# Fitting an antibody Fv to a helix and strand surface of acylphosphatase

This site on a Bacillota acylphosphatase posed a mixed chemical problem. Hydrophobic side chains lay among many charged and polar groups, so a binder had to cover the former while replacing the hydrogen bonds that the latter would otherwise make with water.

Target sequence: MKTYKLLARGRVQGVGFRYTCTSLAKKVNVFGSVKNLANGDVEIILQGEGNNREEFITQIKNNQVNSAAQVESLEVIDTYDAQEMNDFQIRY

Starting Fv: VH: QVQLVQSGAELKKPGSSVKVSCKASGYTFTSSIMNWVKQAPGQGLEWIGRISPLSGNTHYNQDFKDKATLTVDKSTNTAYMELSSLRSEDTAVYYCARENNFYLEDWGQGTLVTVSS VL: DIQMTQSPSTLSASVGDRVTITCKASENIYFDLSWYQQKPGKAPKLLIYGASNLQTGVPSRFSGSGSGTDFTLTISSLQPDDFATYYCGQEYNLDDTFGQGTKVEVK

Structure prediction before any mutation:
């Protein structure tokens, strides 16, 4: 299944951002995972159809539901084939 | 302003190789995926493959896996496509195209490669 | 591979006409379809993404619709700048594919 790797930069760690991503993913019906990176960035693995992916991206960039987080950029840095996912989980 | 500036036209003999360059500017080179597309004379668009400049990961159209090799040079913000063992059916315009999110948003001007004996 | 079939291959139209171009996918691609415009000697230009979303800077006379396997590009009132070849492309799987193109030419 076509899988996107996204990189979120900004004030995105220690602010509940990963939980914001999981809640939004359920709302807009996308699947994948979210993980803090050692450099302070957040990695998002994303699967879903085009309209759902675009809604997820748009709401994360606009970030009107988590005032503690500030997303300065959100970028697709890789595309690859992976096993179909049926949830959206925080990874450690 | 995103710009993709490709190398100039190439005239090649059968059996030789060619390396087409695509110099990117106006964005962070490692933040987008670079794609390559073939258009033979009077024909439609055919996707060749993509490369992630950040990771170096590639994915090829099966029809091009033994024809095309995609590379990047992060120090010069340049993507390359090398075509090997050139044949007359390789005559085409070749485009680089930036995949910003999920779509081919920005395109280079194209590079004509002509293969003739 | 997901095959994309456009209809018609060539379309003759006059300025002011409503133009409709169709694209059919060989399997369900949901909404993962884009439309591109190409003029002679120029690179393709993205018009529509996600089946129906207008790319920034594209005139509002262009619109896209459809989902699953059947998609349509509509130009509500053809302008002189719109005589071009149009391609659909799918981004559903890793092996991107394009339709064969539809040339819109002067009647």
């Amino acid at each position: 299944m076509k899988t996107y790797k996204l990189l979120a930069r900004g004030r995105v760690q220690g602010v509940g951002f990963r939980y914001t991503c999981t809640s939004l993913a359920k709302k807009v019906n996308v699947f994948g995972s979210v993980k803090n990176l050692a450099n302070g960035d957040v990695e998002i693995i994303l699967q879903g159809e085009g309209n759902n992916r675009e809604e997820f991206i748009t709401q994360i960039k606009n970030n009107q539901v988590n005032s503690a987080a500030q997303v300065e950029s959100l970028e697709v840095i890789d595309t690859y084939d992976a096993q179909e996912m049926n949830d959206f989980q925080i990874r450690y | 302003q995103v710009q993709l500036v490709q190398s100039g036209a190439e005239l090649k003999k059968p059996g030789s190789s060619v390396k087409v360059s695509c110099k990117a500017s106006g964005y962070t080179f490692t933040s987008s995926i670079m794609n390559w597309v073939k258009q033979a004379p009077g024909q439609g668009l055919e996707w060749i493959g993509r490369i992630s400049p950040l990771s170096g990961n590639t994915h090829y159209n099966q029809d091009f896996k033994d024809k095309a090799t995609l590379t990047v040079d992060k120090s010069t913000n340049t993507a390359y496509m090398e075509l090997s063992s050139l044949r007359s059916e390789d005559t085409a315009v070749y485009y680089c195209a930036r995949e910003n999110n999920f779509y081919l948003e920005d395109w280079g001007q194209g590079t004509l490669v002509t293969v003739s004996s | 591979d997901i095959q994309m079939t456009q209809s018609p291959s060539t379309l003759s139209a006059s300025v002011g006409d409503r133009v409709t171009i169709t694209c059919k996918a060989s399997e369900n691609i949901y909404f993962d379809l884009s439309w591109y415009q190409q003029k002679p000697g120029k690179a393709p230009k993205l018009l529509i993404y996600g089946a129906s979303n207008l790319q920034t800077g594209v005139p509002s006379r262009f619109s896209g619709s459809g989902s699953g396997t059947d998609f349509t590009l509509t130009i509500s009132s053809l302008q002189p700048d719109d005589f071009a070849t149009y391609y659909c492309g799918q981004e559903y799987n890793l092996d991107d594919t394009f339709g064969q193109g539809t040339k819109v030419e002067v009647k």

All structures and binding changes here were computed, not measured. Each variant was built on the template, meaning the best design up to that point. Numbering is sequential along each chain; binder residues carry VH or VL, and all others belong to the target.

## 1. VH L54Y

Once VH L54Y was made, the predicted interaction with the target was greatly strengthened. Both side chains at this CDR-H2 position rested against I77 on a target strand. No new partner appeared, but the broad aromatic ring plausibly covered the isoleucine better. This variant became the template.

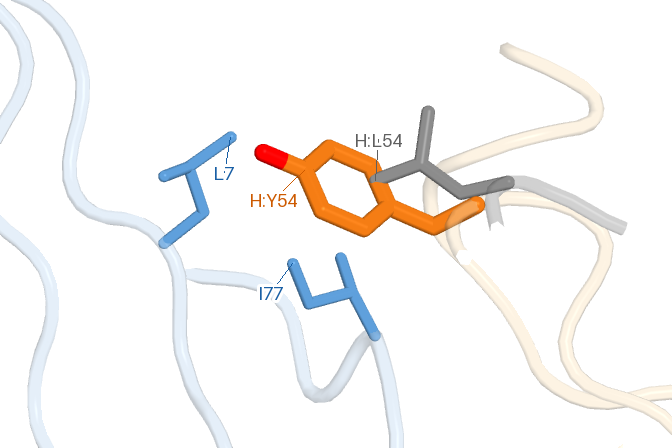
VH L54Y near L7 and I77, with the old side chain gray, the new one orange and target residues blue. Throughout, dashed lines are the polar contacts of just the one model drawn; the text counts only contacts that most of the models share.

## 2. VL Y92D

For target binding, VL Y92D was predicted to be strongly unfavorable. This CDR-L3 residue only grazed K2 in either form. Elsewhere, VL D32 lost its hydrogen bond to the G50 backbone, VL Y49 left E54, and VL L94 left T79. The tyrosine may have supported the surrounding loops in a way a small, charged residue could not. It was kept.

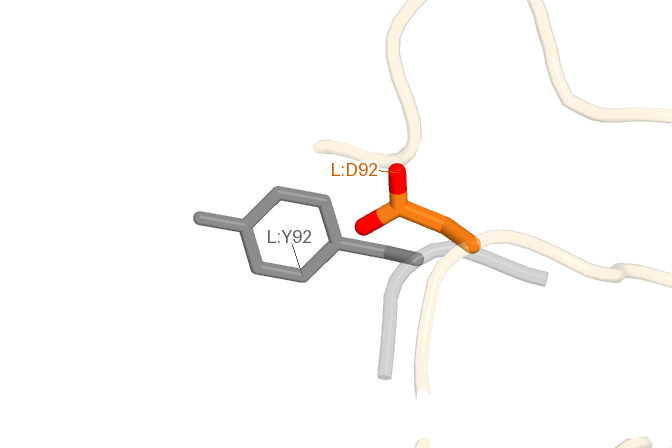
VL Y92D, with no target residue close enough to be drawn.

## 3. VH F102L

Variant VH F102L showed essentially no change in computed affinity. The CDR-H3 phenylalanine bridged strand residues Y4 and V76 and helix residues R53 and I57, whereas leucine reached only the strand pair. VH N57 gained packing against D78, but VL contacts with G50, E54 and K2 were lost. The contacts did not explain why this cost so little. The template was unchanged.

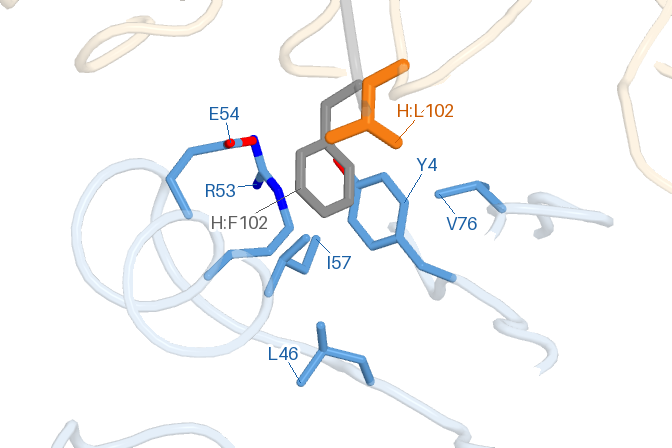
VH F102L among target Y4, L46, R53, E54, I57 and V76.

## 4. VH S32A

Modelling suggested that VH S32A did not appreciably affect recognition of the target. Serine and alanine at this CDR-H1 position both just brushed V76, so the hydroxyl apparently contributed little. The edit was not carried forward.

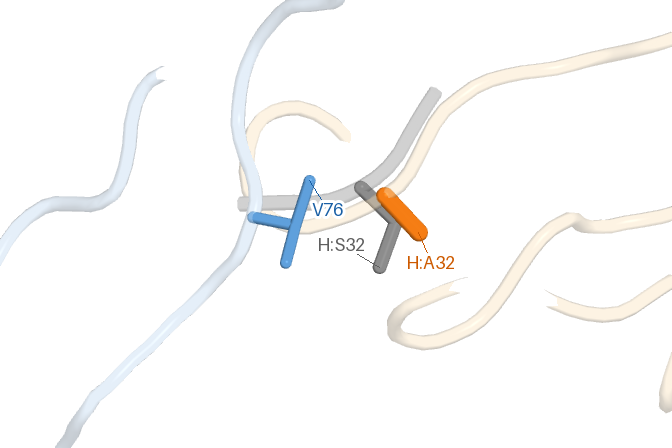
VH S32A beside target V76.

## 5. VH S55Y

Relative to the template, VH S55Y left the predicted association about the same. The CDR-H2 serine had hydrogen-bonded to D78; tyrosine instead lay against K5, I77 and D78. Packing of VH I33 against T79 and VH S52 against D78 also disappeared. The added surface may simply have offset these losses, and serine stayed.

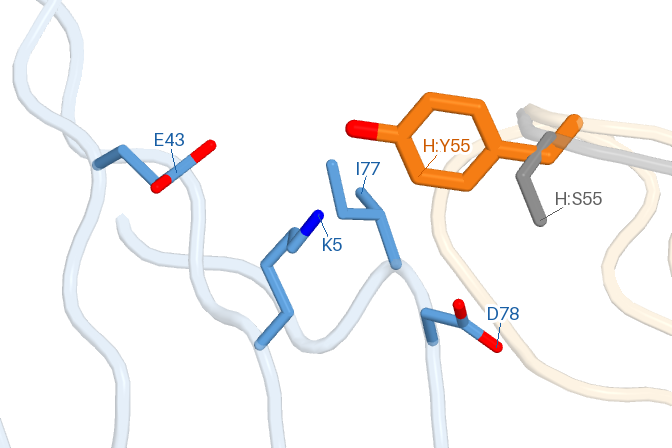
VH S55Y with target K5, E43, I77 and D78.

## 6. VL F31N

With VL F31N in place, the modelled interaction was strengthened. Phenylalanine in CDR-L1 had merely leaned on N51 in the target helix. Asparagine kept that contact and added hydrogen bonds to both the backbone and side chain of N51. An amide can donate and accept such bonds, which probably suited this polar spot. The edit joined the template.

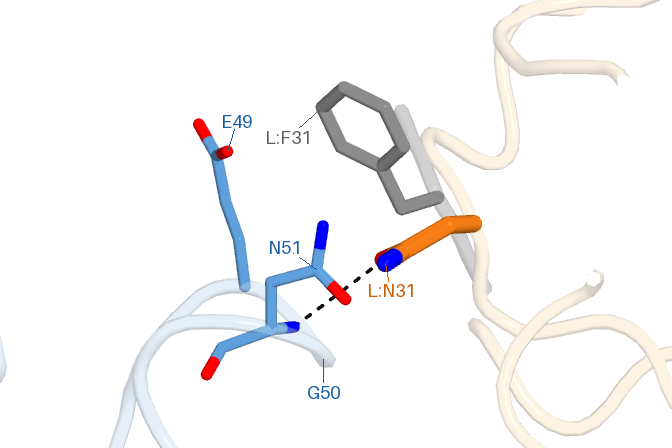
VL F31N next to target E49, G50 and N51.

## 7. VH S52R

Against this target, VH S52R was computed to be highly unfavorable. The CDR-H2 serine had hydrogen-bonded to the I77 backbone while nestling against D78. The arginine variant could not be placed reliably, so its contacts were unknown, though crowding so near the strand was a reasonable inference. Serine was retained.

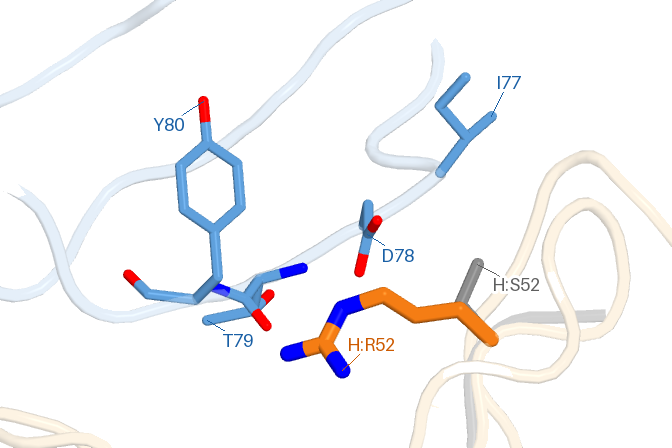
VH S52R laid onto the earlier design's pose, with target I77, D78, T79 and Y80.

## 8. VH Y54I

Variant VH Y54I showed a loss in predicted affinity. Isoleucine still touched I77, as tyrosine had. Both aliphatic residues tried here ranked below tyrosine, suggesting that its ring or greater reach mattered beyond hydrophobicity alone. The template kept tyrosine.

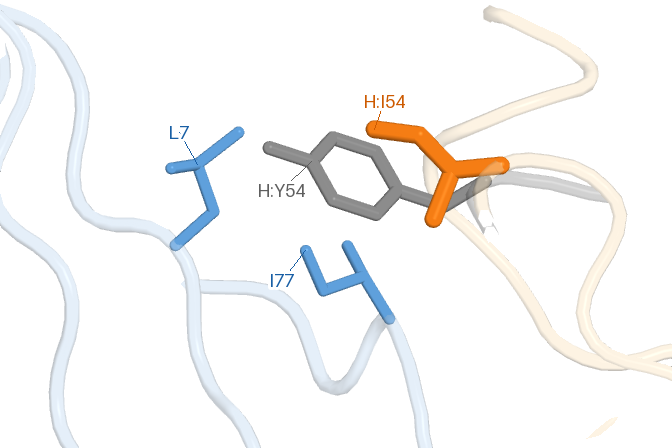
VH Y54I near target L7 and I77.

## 9. VL N93W

The model indicated that VL N93W made little difference to recognition. The CDR-L3 asparagine had used its backbone to hydrogen-bond with K2. Tryptophan scarcely reached K2, and VL L94 lost contact with T79. Neither interaction seemed decisive, and the edit was set aside.

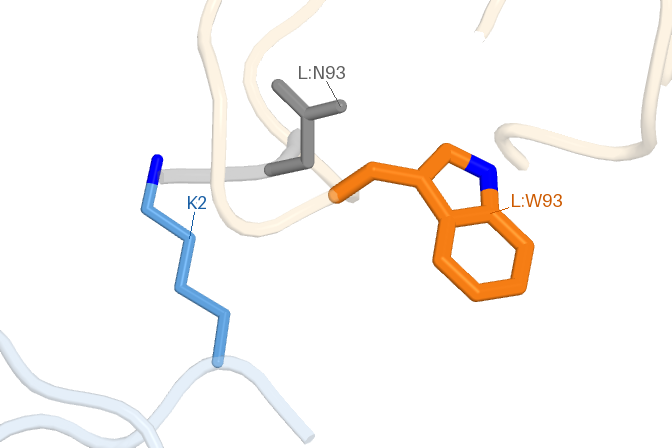
VL N93W beside target K2.

## 10. VH R50H

Compared with the template, VH R50H did not noticeably alter the computed association. The CDR-H2 arginine had held a positive charge near K2; histidine removed that pairing and only skimmed T79. Perhaps the repulsion was weak to begin with, as it can be between flexible, hydrated side chains. Arginine remained.

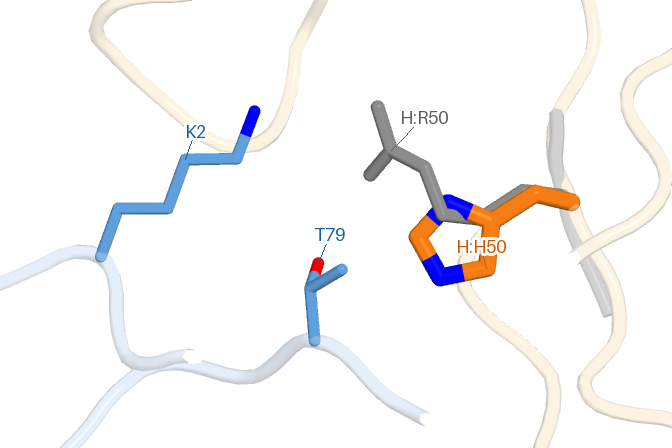
VH R50H with target K2 and T79.

## 11. VH I33V

After VH I33V was introduced, the predicted interaction was stronger. The CDR-H1 isoleucine had contacted I77, D78 and T79, while valine, one carbon smaller, touched only D78. Although VL L94 also left T79, that threonine gained packing from VH R50 and a hydrogen bond from VH E99. Trimming the side chain may have let these neighbors approach. This variant became the template.

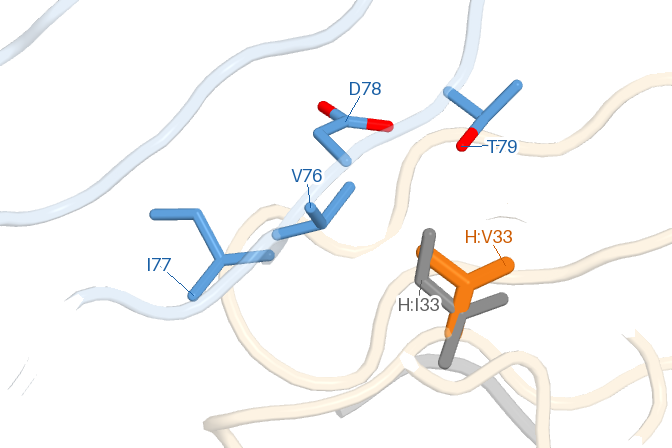
VH I33V along target V76, I77, D78 and T79.

## 12. VH F102L

On the updated template, VH F102L was predicted to be strongly unfavorable. Leucine held Y4, R53 and V76 but gave up the ring's contacts with E54 and I57. VH R50 and VH E99 both lost T79, which VL L94 regained, and VH N57 no longer packed against D78.

The same edit had been neutral before VL F31N + VH I33V were present. The newer arrangement around T79 may have depended on the ring to hold the Fv in position. Phenylalanine stayed.

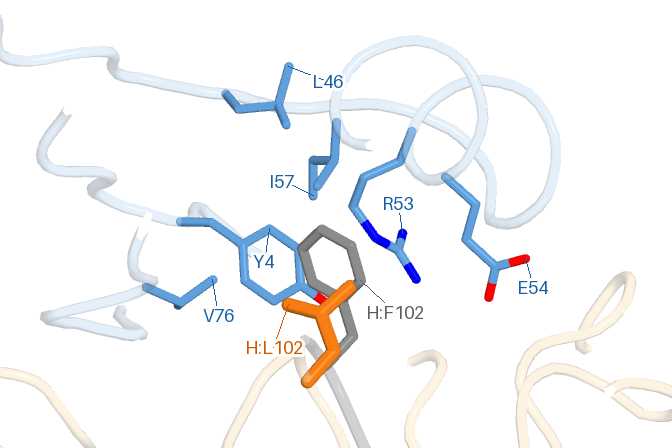
VH F102L surrounded by target Y4, L46, R53, E54, I57 and V76.

## 13. VH E99D

Variant VH E99D gave a loss in modelled affinity. The CDR-H3 glutamate had hydrogen-bonded to T79, whereas aspartate made only a glancing contact with V76. VH S31 gained a hydrogen bond to E75, and VH N57 lost packing against D78. With charge conserved, shorter reach was the likely cause. The edit was dropped.

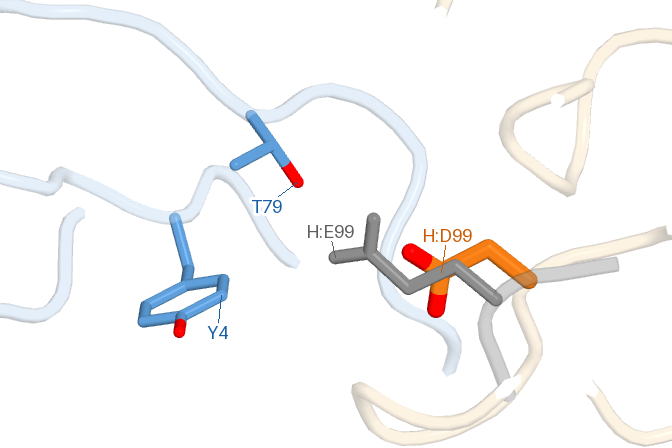
VH E99D with target Y4 and T79.

## 14. VH S52N

Modelling suggested that VH S52N severely hindered recognition. No dependable bound structure emerged to compare with serine's contacts at I77 and D78. Asparagine can also form hydrogen bonds, so even its modest extra bulk may have been too much. The template stood.

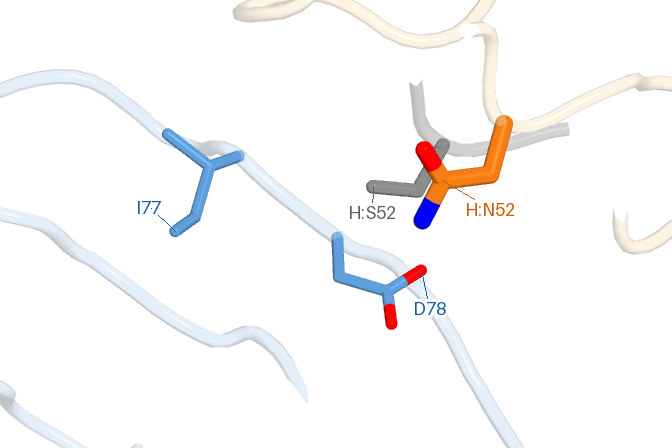
VH S52N near target I77 and D78.

## 15. VH S52E

Relative to the template, VH S52E greatly weakened the predicted association. Glutamate lay against V76, I77 and D78 and hydrogen-bonded to T79, but brought negative charge close to D78. Neighboring contacts shifted, with VH S55 taking over the bond to the I77 backbone. Repulsion probably contributed, although size was the problem most plausibly shared by all three serine replacements. Serine was kept.

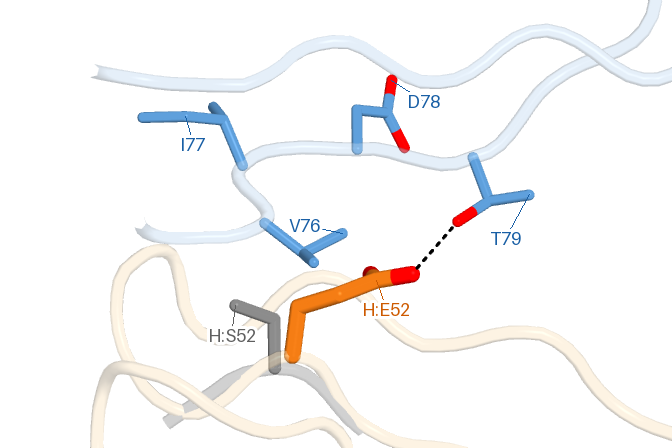
VH S52E with the old binder laid onto the new pose, showing target V76, I77, D78 and T79.

## The best design and what the target favored

The best design combined VH I33V + VH L54Y + VL F31N and was predicted to bind far better than the starting Fv.

Final Fv: VH: QVQLVQSGAELKKPGSSVKVSCKASGYTFTSSVMNWVKQAPGQGLEWIGRISPYSGNTHYNQDFKDKATLTVDKSTNTAYMELSSLRSEDTAVYYCARENNFYLEDWGQGTLVTVSS VL: DIQMTQSPSTLSASVGDRVTITCKASENIYNDLSWYQQKPGKAPKLLIYGASNLQTGVPSRFSGSGSGTDFTLTISSLQPDDFATYYCGQEYNLDDTFGQGTKVEVK

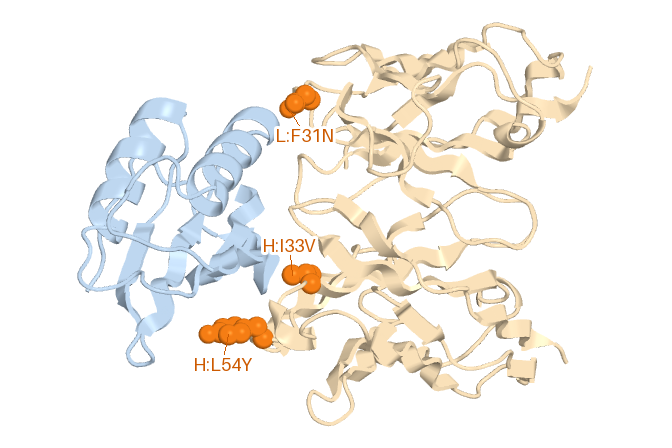
The whole final complex, with the target pale blue, the binder pale orange and side chains that differ from the start as orange spheres.

Along the target strand from I77 to T79, the predictions favored an aromatic VH Y54, a compact VH V33, a small hydrogen-bonding VH S52, and the full reach of VH E99. VH F102 spanned the strands and helix, and its ring mattered in the later template. At the helix's polar start, the amide of VL N31 was preferred over a phenyl ring. Salt bridges from VL D32 to R53 and VL D96 to K2 also featured in the modelled interface, though neither position was edited.

The predictions argued against enlarging VH S52, shortening VH E99, making VH Y54 aliphatic, or replacing VL Y92 with aspartate despite its minimal target contact. Extra aromatic bulk at VH S55 or VL N93 brought no expected benefit, and tolerance of VH F102L in one template did not carry over to another.